# Reshaping a minibinder against a PaaI family thioesterase

Our target is a PaaI family thioesterase from Algihabitans, possibly one domain of it: MTASDHDLHHRKLERMYAAAPFNGYYSGKMSISEGAARLEIPIQETFMHAAQAVHGTHYFKVLDDSCFFAAQSAVADVFLLTASFTLYFTRPIVGTHMVGDAKLVSQTRTQLIAEGVVLDENGKICGRGSGLFARSKHALETLPGYS

We start from this 89-residue minibinder: SVELTLRIPNKDVKALKEEAERARKKAKEVRKLGIKVSVSARILRDEKGNPYLEIIIRLEAESISEGVKYAFSIADSVKAEPEAKLTVS

Folding the sequences together gives this model.
């Protein structure tokens, strides 16, 4: 792929992310570059558990999505699937928003590994993890949001 | 499958036993929904001899999202703020 083709691919991925109905619930902003992705989501009151901090489900969403798109930025033909993911919860998150910040760290023909962190509004690391991603049989150009 | 590991340090072993019992009770409720769940709860000591509770929640669900949701519903029964590790595959 040329440099222009890489940029077009990343812009299409951002639009695909924004168009998925489930992601609309999160009101997130996905920013993708080669081998990297950043997802910022506003914290909604519905995210809080009984102890008044962000529920772990939302750490997983933010980090899995950012790691996924860091990996998907390097793969322009087929949609990837999360094969496994490991996430550590190291601090509670409160405040106005949270950030997943991820990078691709390994790529073979069949597998990609991305790592990332979950940050609070002050940039403090509150979670970290890595995901293993595999190629699916679904061509990206057949997905309606990849435009 | 989903595995969530919780670690709760506390010098009060009775408090740790109460945390363990809350997690087991919640896991029983989740099993009533037809979800395959196991919970292992053990009181261990760190390298300095301080007690902590290790809870390992393993479950199988129809989707990753659903499995993560149920794993954290069991973790919500724990009143302390545990350190946690989630693995999904």
């Amino acid at each position: 792929m040329t440099a222009s083709d890489h940029d077009l691919h990343h812009r299409k991925l951002e639009r695909m992310y924004a168009a998925a109905p489930f992601n609309g619930y999160y009101s997130g902003k996905m920013s993708i570059s080669e081998g990297a992705a950043r997802l910022e989501i506003p914290i909604q009151e519905t995210f809080m558990h009984a102890a008044q901090a962000v529920h772990g489900t939302h750490y997983f969403k933010v980090l899995d999505d950012s790691c996924f798109f860091a990996a998907q930025s390097a793969v322009a033909d087929v949609f990837l699937l999360t094969a496994s993911f490991t996430l550590y919860f190291t601090r509670p998150i409160v405040g106005t928003h949270m950030v997943g910040d991820a990078k691709l760290v390994s790529q073979t023909r069949t597998q990609l590994i991305a790592e990332g962190v979950v940050l609070d509004e002050n940039g403090k690391i509150c979670g970290r993890g890595s995901g293993l991603f595999a190629r699916s049989k679904h061509a990206l150009e057949t997905l309606p949001g990849y435009s | 499958s989903v595995e969530l590991t919780l670690r709760i340090p506390n010098k009060d072993v009775k408090a740790l036993k109460e945390e363990a019992e809350r997690a087991r009770k919640k896991a029983k409720e989740v099993r009533k929904l037809g979800i395959k769940v196991s919970v292992s709860a053990r009181i261990l000591r760190d390298e300095k001899g301080n007690p902590y509770l290790e809870i390992i929640i393993r479950l199988e669900a129809e989707s990753i999202s659903e499995g993560v949701k149920y794993a954290f519903s069991i973790a919500d029964s724990v009143k302390a703020e545990p350190e946690a590790k989630l693995t999904v595959s």

The site combines an exposed target strand, around F85 to F89, with nearby target residues H55 in a loop and G56, T57 and F60 in a helix. The binder lays its fourth strand alongside, with A84, L86 and V88 making backbone hydrogen bonds to target F89, L87 and F85, respectively. Its second helix contributes I64, V68, F72 and D76.

All the structures and binding outcomes here are computational estimates, and none has been measured. We compare each variant with the best design so far, the reference. Residues belong to the binder unless I assign them to the target.

## 1. K69W

K69W is predicted to be neutral. On the second helix, lysine only grazes target T57, whereas tryptophan rests against it. That extra contact brings no apparent advantage, so the starting design remains our reference.

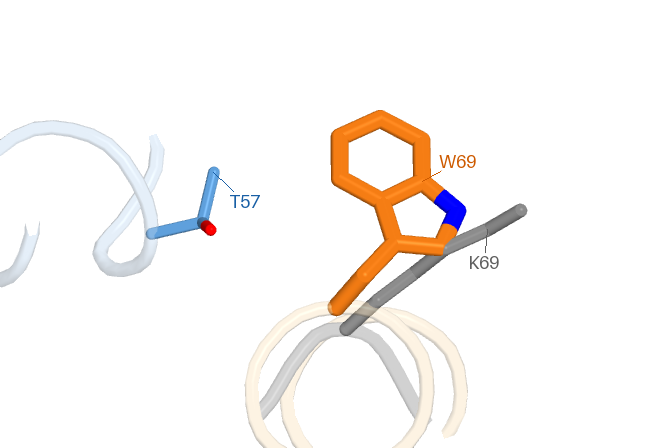
K69W beside target T57, with the old side chain gray, the new one orange and the target blue. Dashes in these pictures mark polar contacts in a single prediction; a bond that most other predictions lack is treated as absent in the text.

## 2. F72T+V88W

F72T+V88W is predicted to bind more weakly. In the reference, F72 covers target H55, G56 and F89, while V88 meets target F60 and F85. The variant cannot be placed reliably, so its contacts are unknown. Threonine may leave a hollow, or tryptophan may crowd the strand's end.

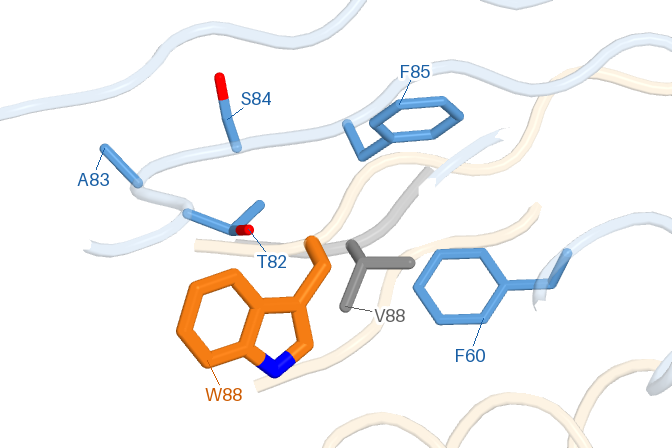
V88W with target F60, T82, A83, S84 and F85.

## 3. K69R+A84E

K69R+A84E underperforms in silico. Arginine keeps the positive charge near target T57, but glutamate replaces a small alanine lying against target F89. A charge beside that ring is a plausible cost, though we have no trustworthy complex and no test of A84E alone.

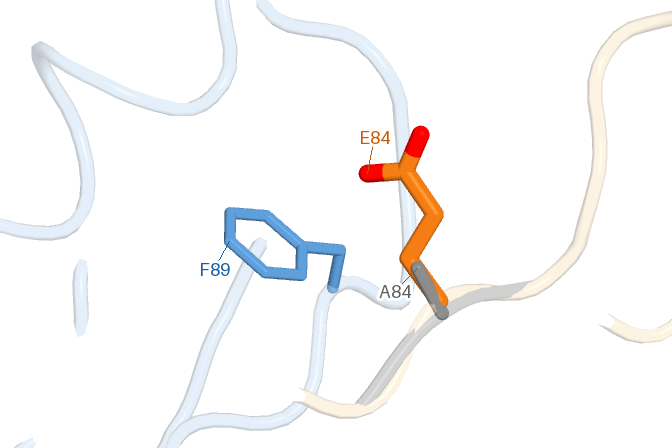
A84E near target F89, with the variant laid onto the earlier design's pose.

## 4. F72Q+V88M

By the model, F72Q+V88M is less likely to bind. Its position on the target is uncertain. Polar glutamine may be a poor substitute for the ring covering target G56 and F89, and methionine, although hydrophobic, may fit less neatly than valine by target F60 and F85.

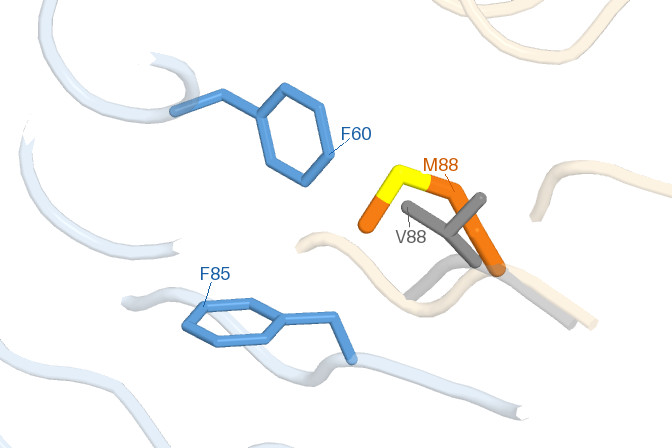
V88M alongside target F60 and F85.

## 5. F72Y+K85R

F72Y+K85R is predicted to impair binding. Both mutations are conservative, yet no dependable complex emerges. Tyrosine adds a hydroxyl to the ring facing target H55, G56 and F89. Arginine replaces a strand lysine that touches target T86 and hydrogen-bonds to target Y88. This pair alone cannot tell us which matters.

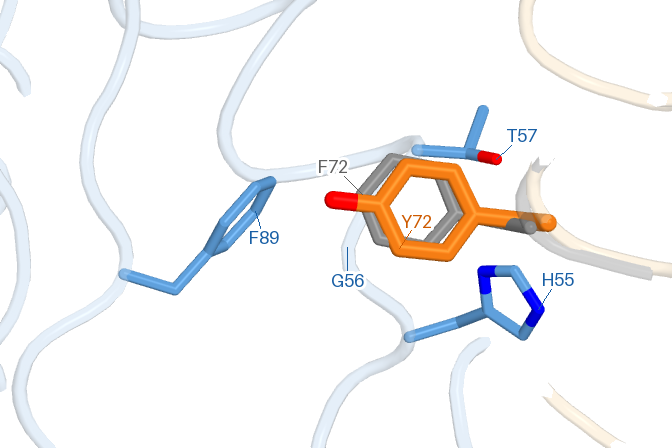
F72Y among target H55, G56, T57 and F89.

## 6. K85Y

On its own, K85Y is predicted to be deleterious, so here we can assign the loss. Lysine lays a flexible chain across target T86 and Y88. Perhaps a rigid ring cannot follow that path, although the variant's placement is too uncertain to check.

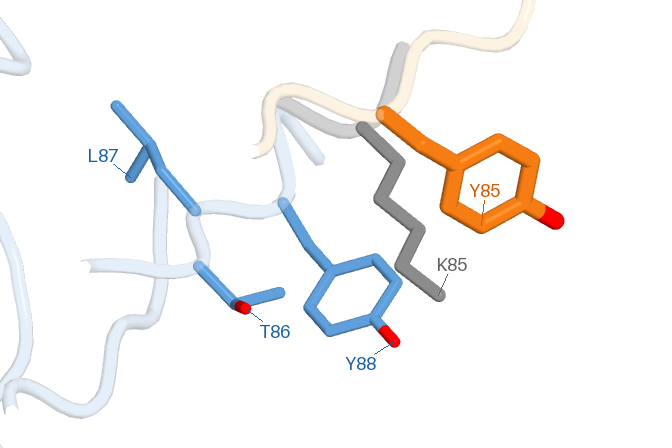
K85Y opposite target T86, L87 and Y88.

## 7. L4F+L86H

Weaker binding is predicted for L4F+L86H, with no reliable arrangement to inspect. L4, on the first strand, only brushes target F89. L86 sits centrally among target F60, L87 and F89, so I suspect the polar histidine suits those hydrophobic neighbours poorly. The larger residue at position 4 could also contribute.

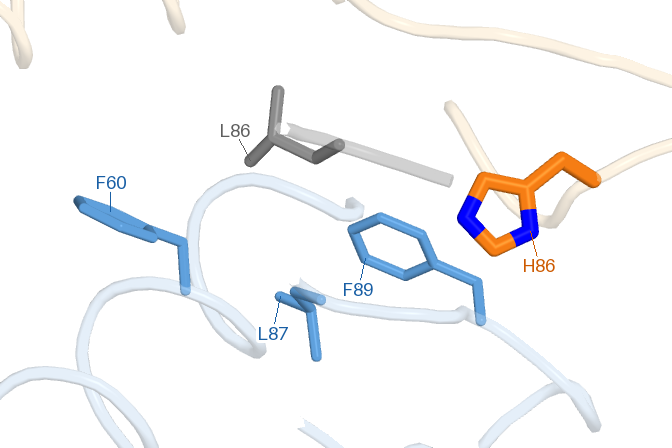
L86H with target F60, L87 and F89, the variant superimposed on the earlier design's pose.

## 8. K85E+T87I

K85E+T87I also underperforms in silico. Glutamate shortens the side chain and reverses the charge beside target Y88. Isoleucine removes a hydroxyl from a strand position in slight contact with target F85 and T86. Either could matter, and the new contacts are unresolved.

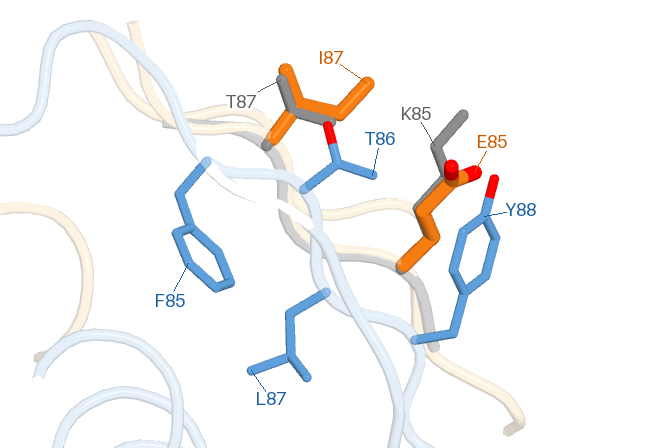
K85E+T87I with target F85 through Y88, the variant overlaid on the earlier design's pose.

## 9. K69M+K85Y

K69M+K85Y is predicted to bind more weakly, and it finds no convincing placement. We have already seen a predicted loss from tyrosine alone opposite target T86 and Y88. Methionine near target T57 does not rescue it, and we keep the starting design.

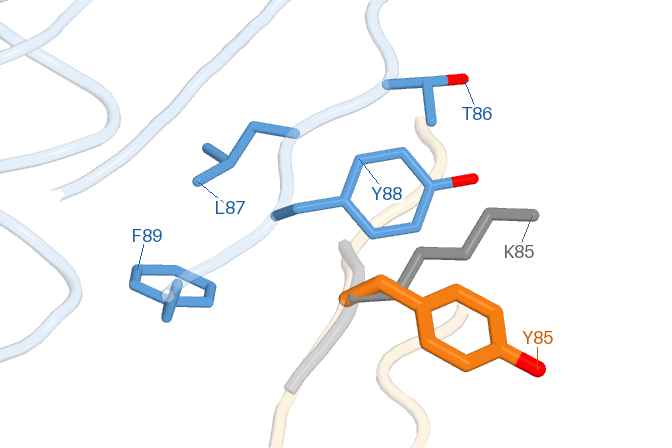
K85Y near target T86, L87, Y88 and F89.

## 10. E83P

E83P is predicted to improve binding and becomes our reference. Early in the fourth strand, both glutamate and proline only skim target F89. The contacts shift elsewhere: P82 now meets target T90, while V88 loses its packing against target F85 but keeps the backbone hydrogen bond. Proline restricts the backbone and removes a charge, either of which may help this end of the strand settle.

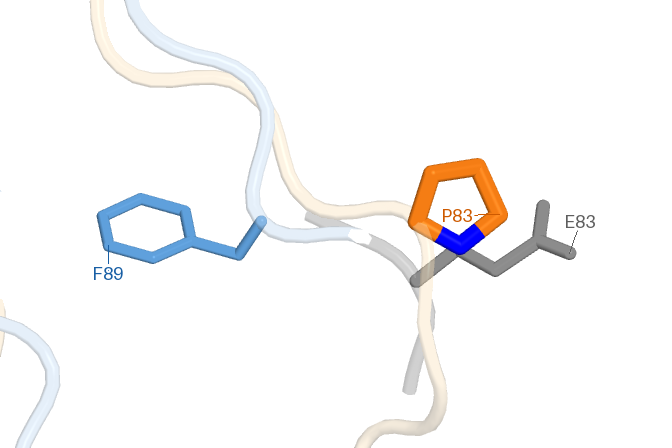
E83P beside target F89.

## 11. K85R+L86M

K85R+L86M leaves predicted binding about the same, so we do not keep it. Arginine still lies across target T86 and Y88, and methionine preserves the contacts with target F60, L87 and F89, backbone bond included. T87 gains a hydrogen bond to target T86, while V68 loses contact with target F60. Similar chemistry seems tolerated here, which points suspicion toward F72Y in variant 5.

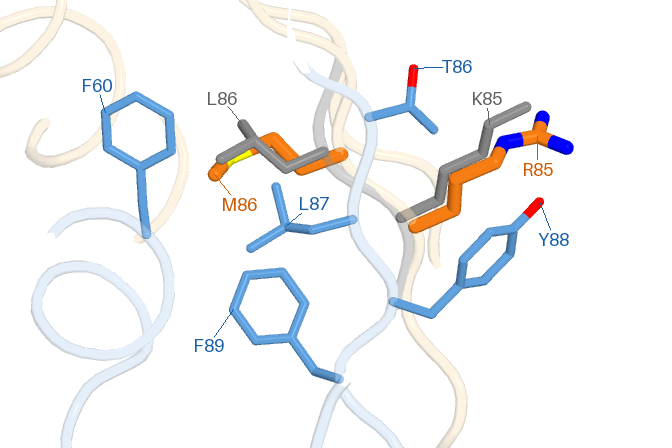
K85R+L86M with target F60 and T86 through F89.

## 12. F72Y+V88D

F72Y+V88D is predicted to be strongly deleterious, with no credible bound arrangement. The hydroxyl returns near target H55, G56 and F89, and aspartate replaces the valine against target F60. Burying a charge is generally costly, which might explain a larger drop than in variant 5.

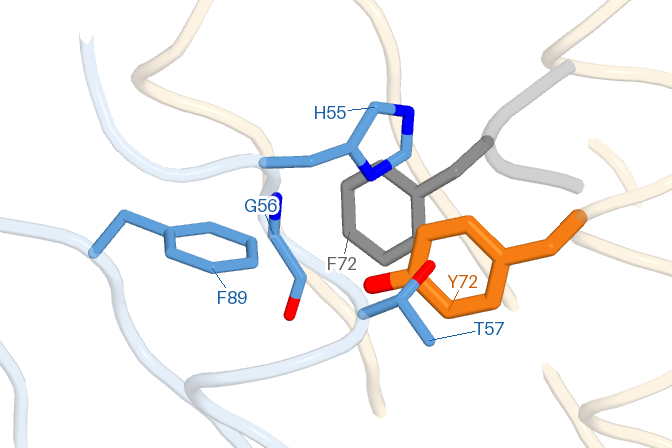
F72Y facing target H55, G56, T57 and F89.

## 13. R7D

R7D is predicted to be neutral and is not carried forward. Neither side chain at this first-strand position holds a steady contact with the target, which may be why reversing the charge matters little. Elsewhere, I64 reaches target T82 and P82 reaches target R91, without evident benefit.

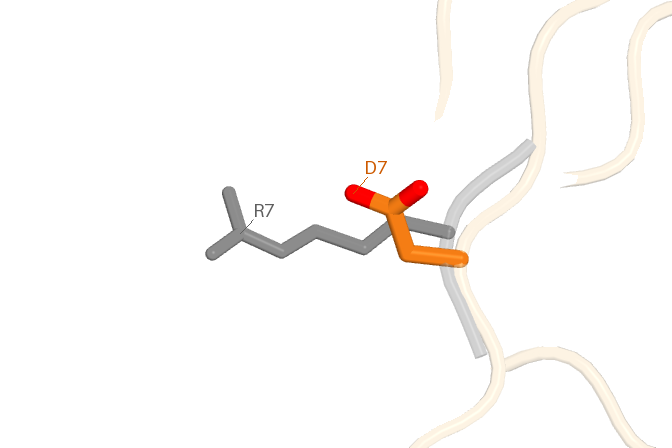
R7D, with no target residue close enough to draw.

## 14. D76Y+V88P

D76Y+V88P is predicted to bind far more weakly. Tyrosine replaces the helix aspartate that hydrogen-bonds to target H55. Proline, lacking an amide hydrogen, lands where the backbone pairs with target F85. Either could undo a hydrogen bond, but the complex is too uncertain to show it.

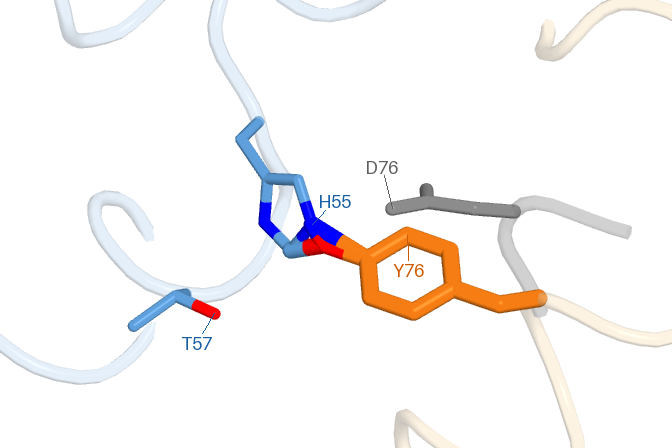
D76Y near target H55 and T57.

## 15. I8V+E81Y

I8V+E81Y outperforms the reference in silico, so both mutations join E83P. Position 8, on the first strand, has no lasting target contact before or after. In the loop, E81 had none either, but tyrosine rests against target P92, and P82 gains contact with target R91. Aromatic rings often pair well with proline, though we cannot exclude an internal effect of I8V.

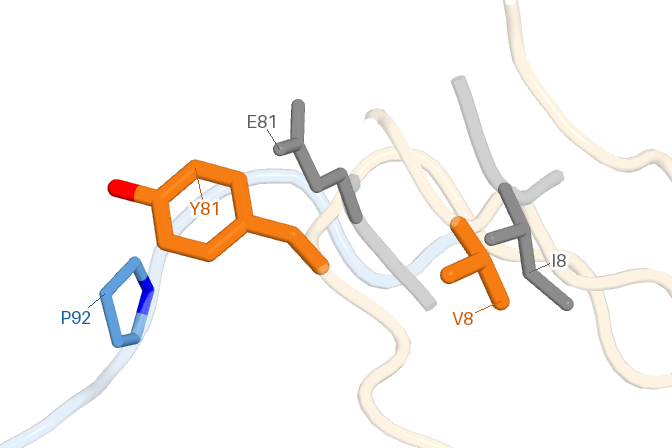
I8V+E81Y with target P92.

## 16. P82A+L86V

P82A+L86V is predicted to impair binding severely, and its placement is unresolved. Alanine removes the ring that meets target T90 and R91. Valine may be too short to fill the space among target F60, L87 and F89, which both leucine and methionine reach. We cannot separate the two effects.

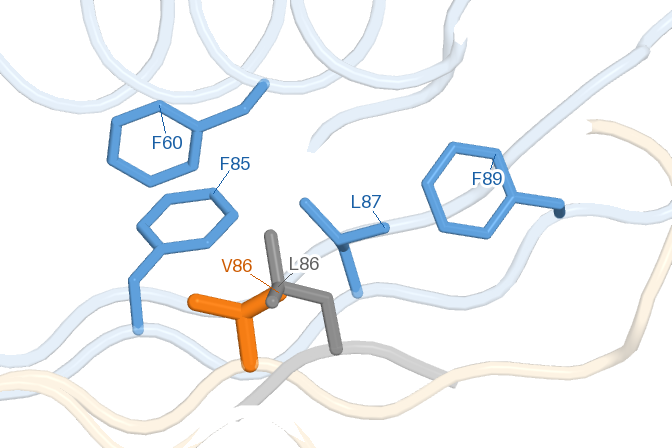
L86V among target F60, F85, L87 and F89.

## 17. I64A+P82R

I64A+P82R is predicted to bind far more tightly and becomes the reference. Before, I64 touched target F60, and P82 touched target T90 and R91. Neither replacement makes a steady target contact. P83 now sits against target F89, while A84 loses its packing there and Y81 leaves target P92. These contacts do not explain so large a gain, and neither mutation can take the credit alone.

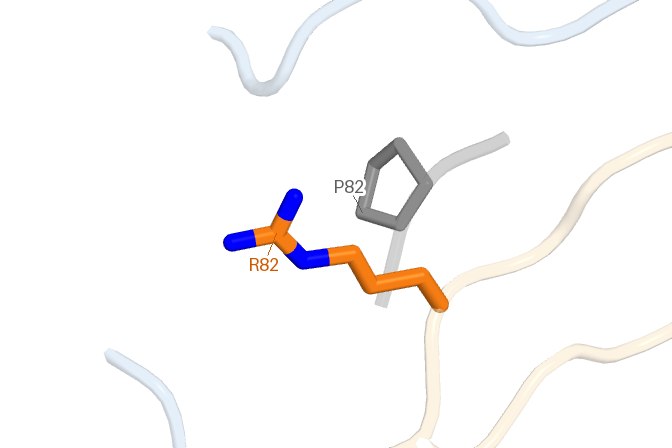
P82R, with the earlier binder laid onto the variant's pose and no target residue close enough to draw.

## The resulting design

Our best design carries I8V+I64A+E81Y+P82R+E83P: SVELTLRVPNKDVKALKEEAERARKKAKEVRKLGIKVSVSARILRDEKGNPYLEIIIRLEAESASEGVKYAFSIADSVKAYRPAKLTVS

It is predicted to bind far more tightly than the start, and its interface is modelled with confidence.

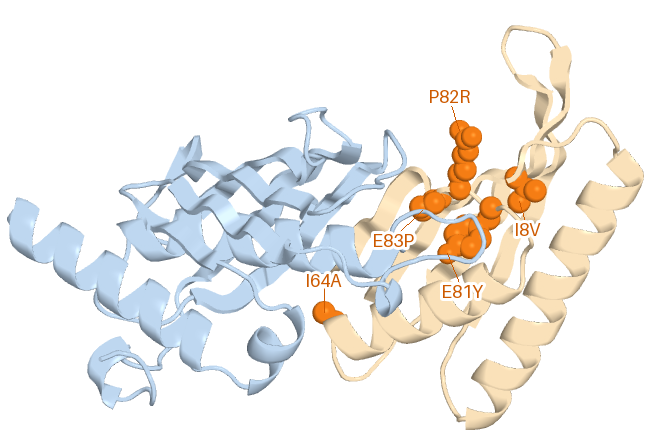
The whole final complex, with the target pale blue, the binder pale orange and side chains that differ from the start as orange spheres.

So what does this target want? The predictions favor a strand whose positions 84, 86 and 88 pair with the backbone of target F89, L87 and F85. They favor a small alanine at 84, leucine or perhaps methionine at 86, and a compact valine at 88 against target F60. Position 85 suits a long, positive side chain beside target Y88. At the strand's ends, P83 meets target F89 and S89 meets target S84.

On the helix, the favored design keeps hydrophobic V68 against target F60, aromatic F72 over target H55, G56, T57 and F89, and D76 hydrogen-bonded to target H55.

The predictions argue against tyrosine at 85. With less certainty, since these mutations come in pairs, they disfavor more polar residues at 72, tyrosine at 76, glutamate at 84 or 85, histidine or valine at 86, and bulk, negative charge or proline at 88. What they favor is preserving the centre of this interface and exploring its edges.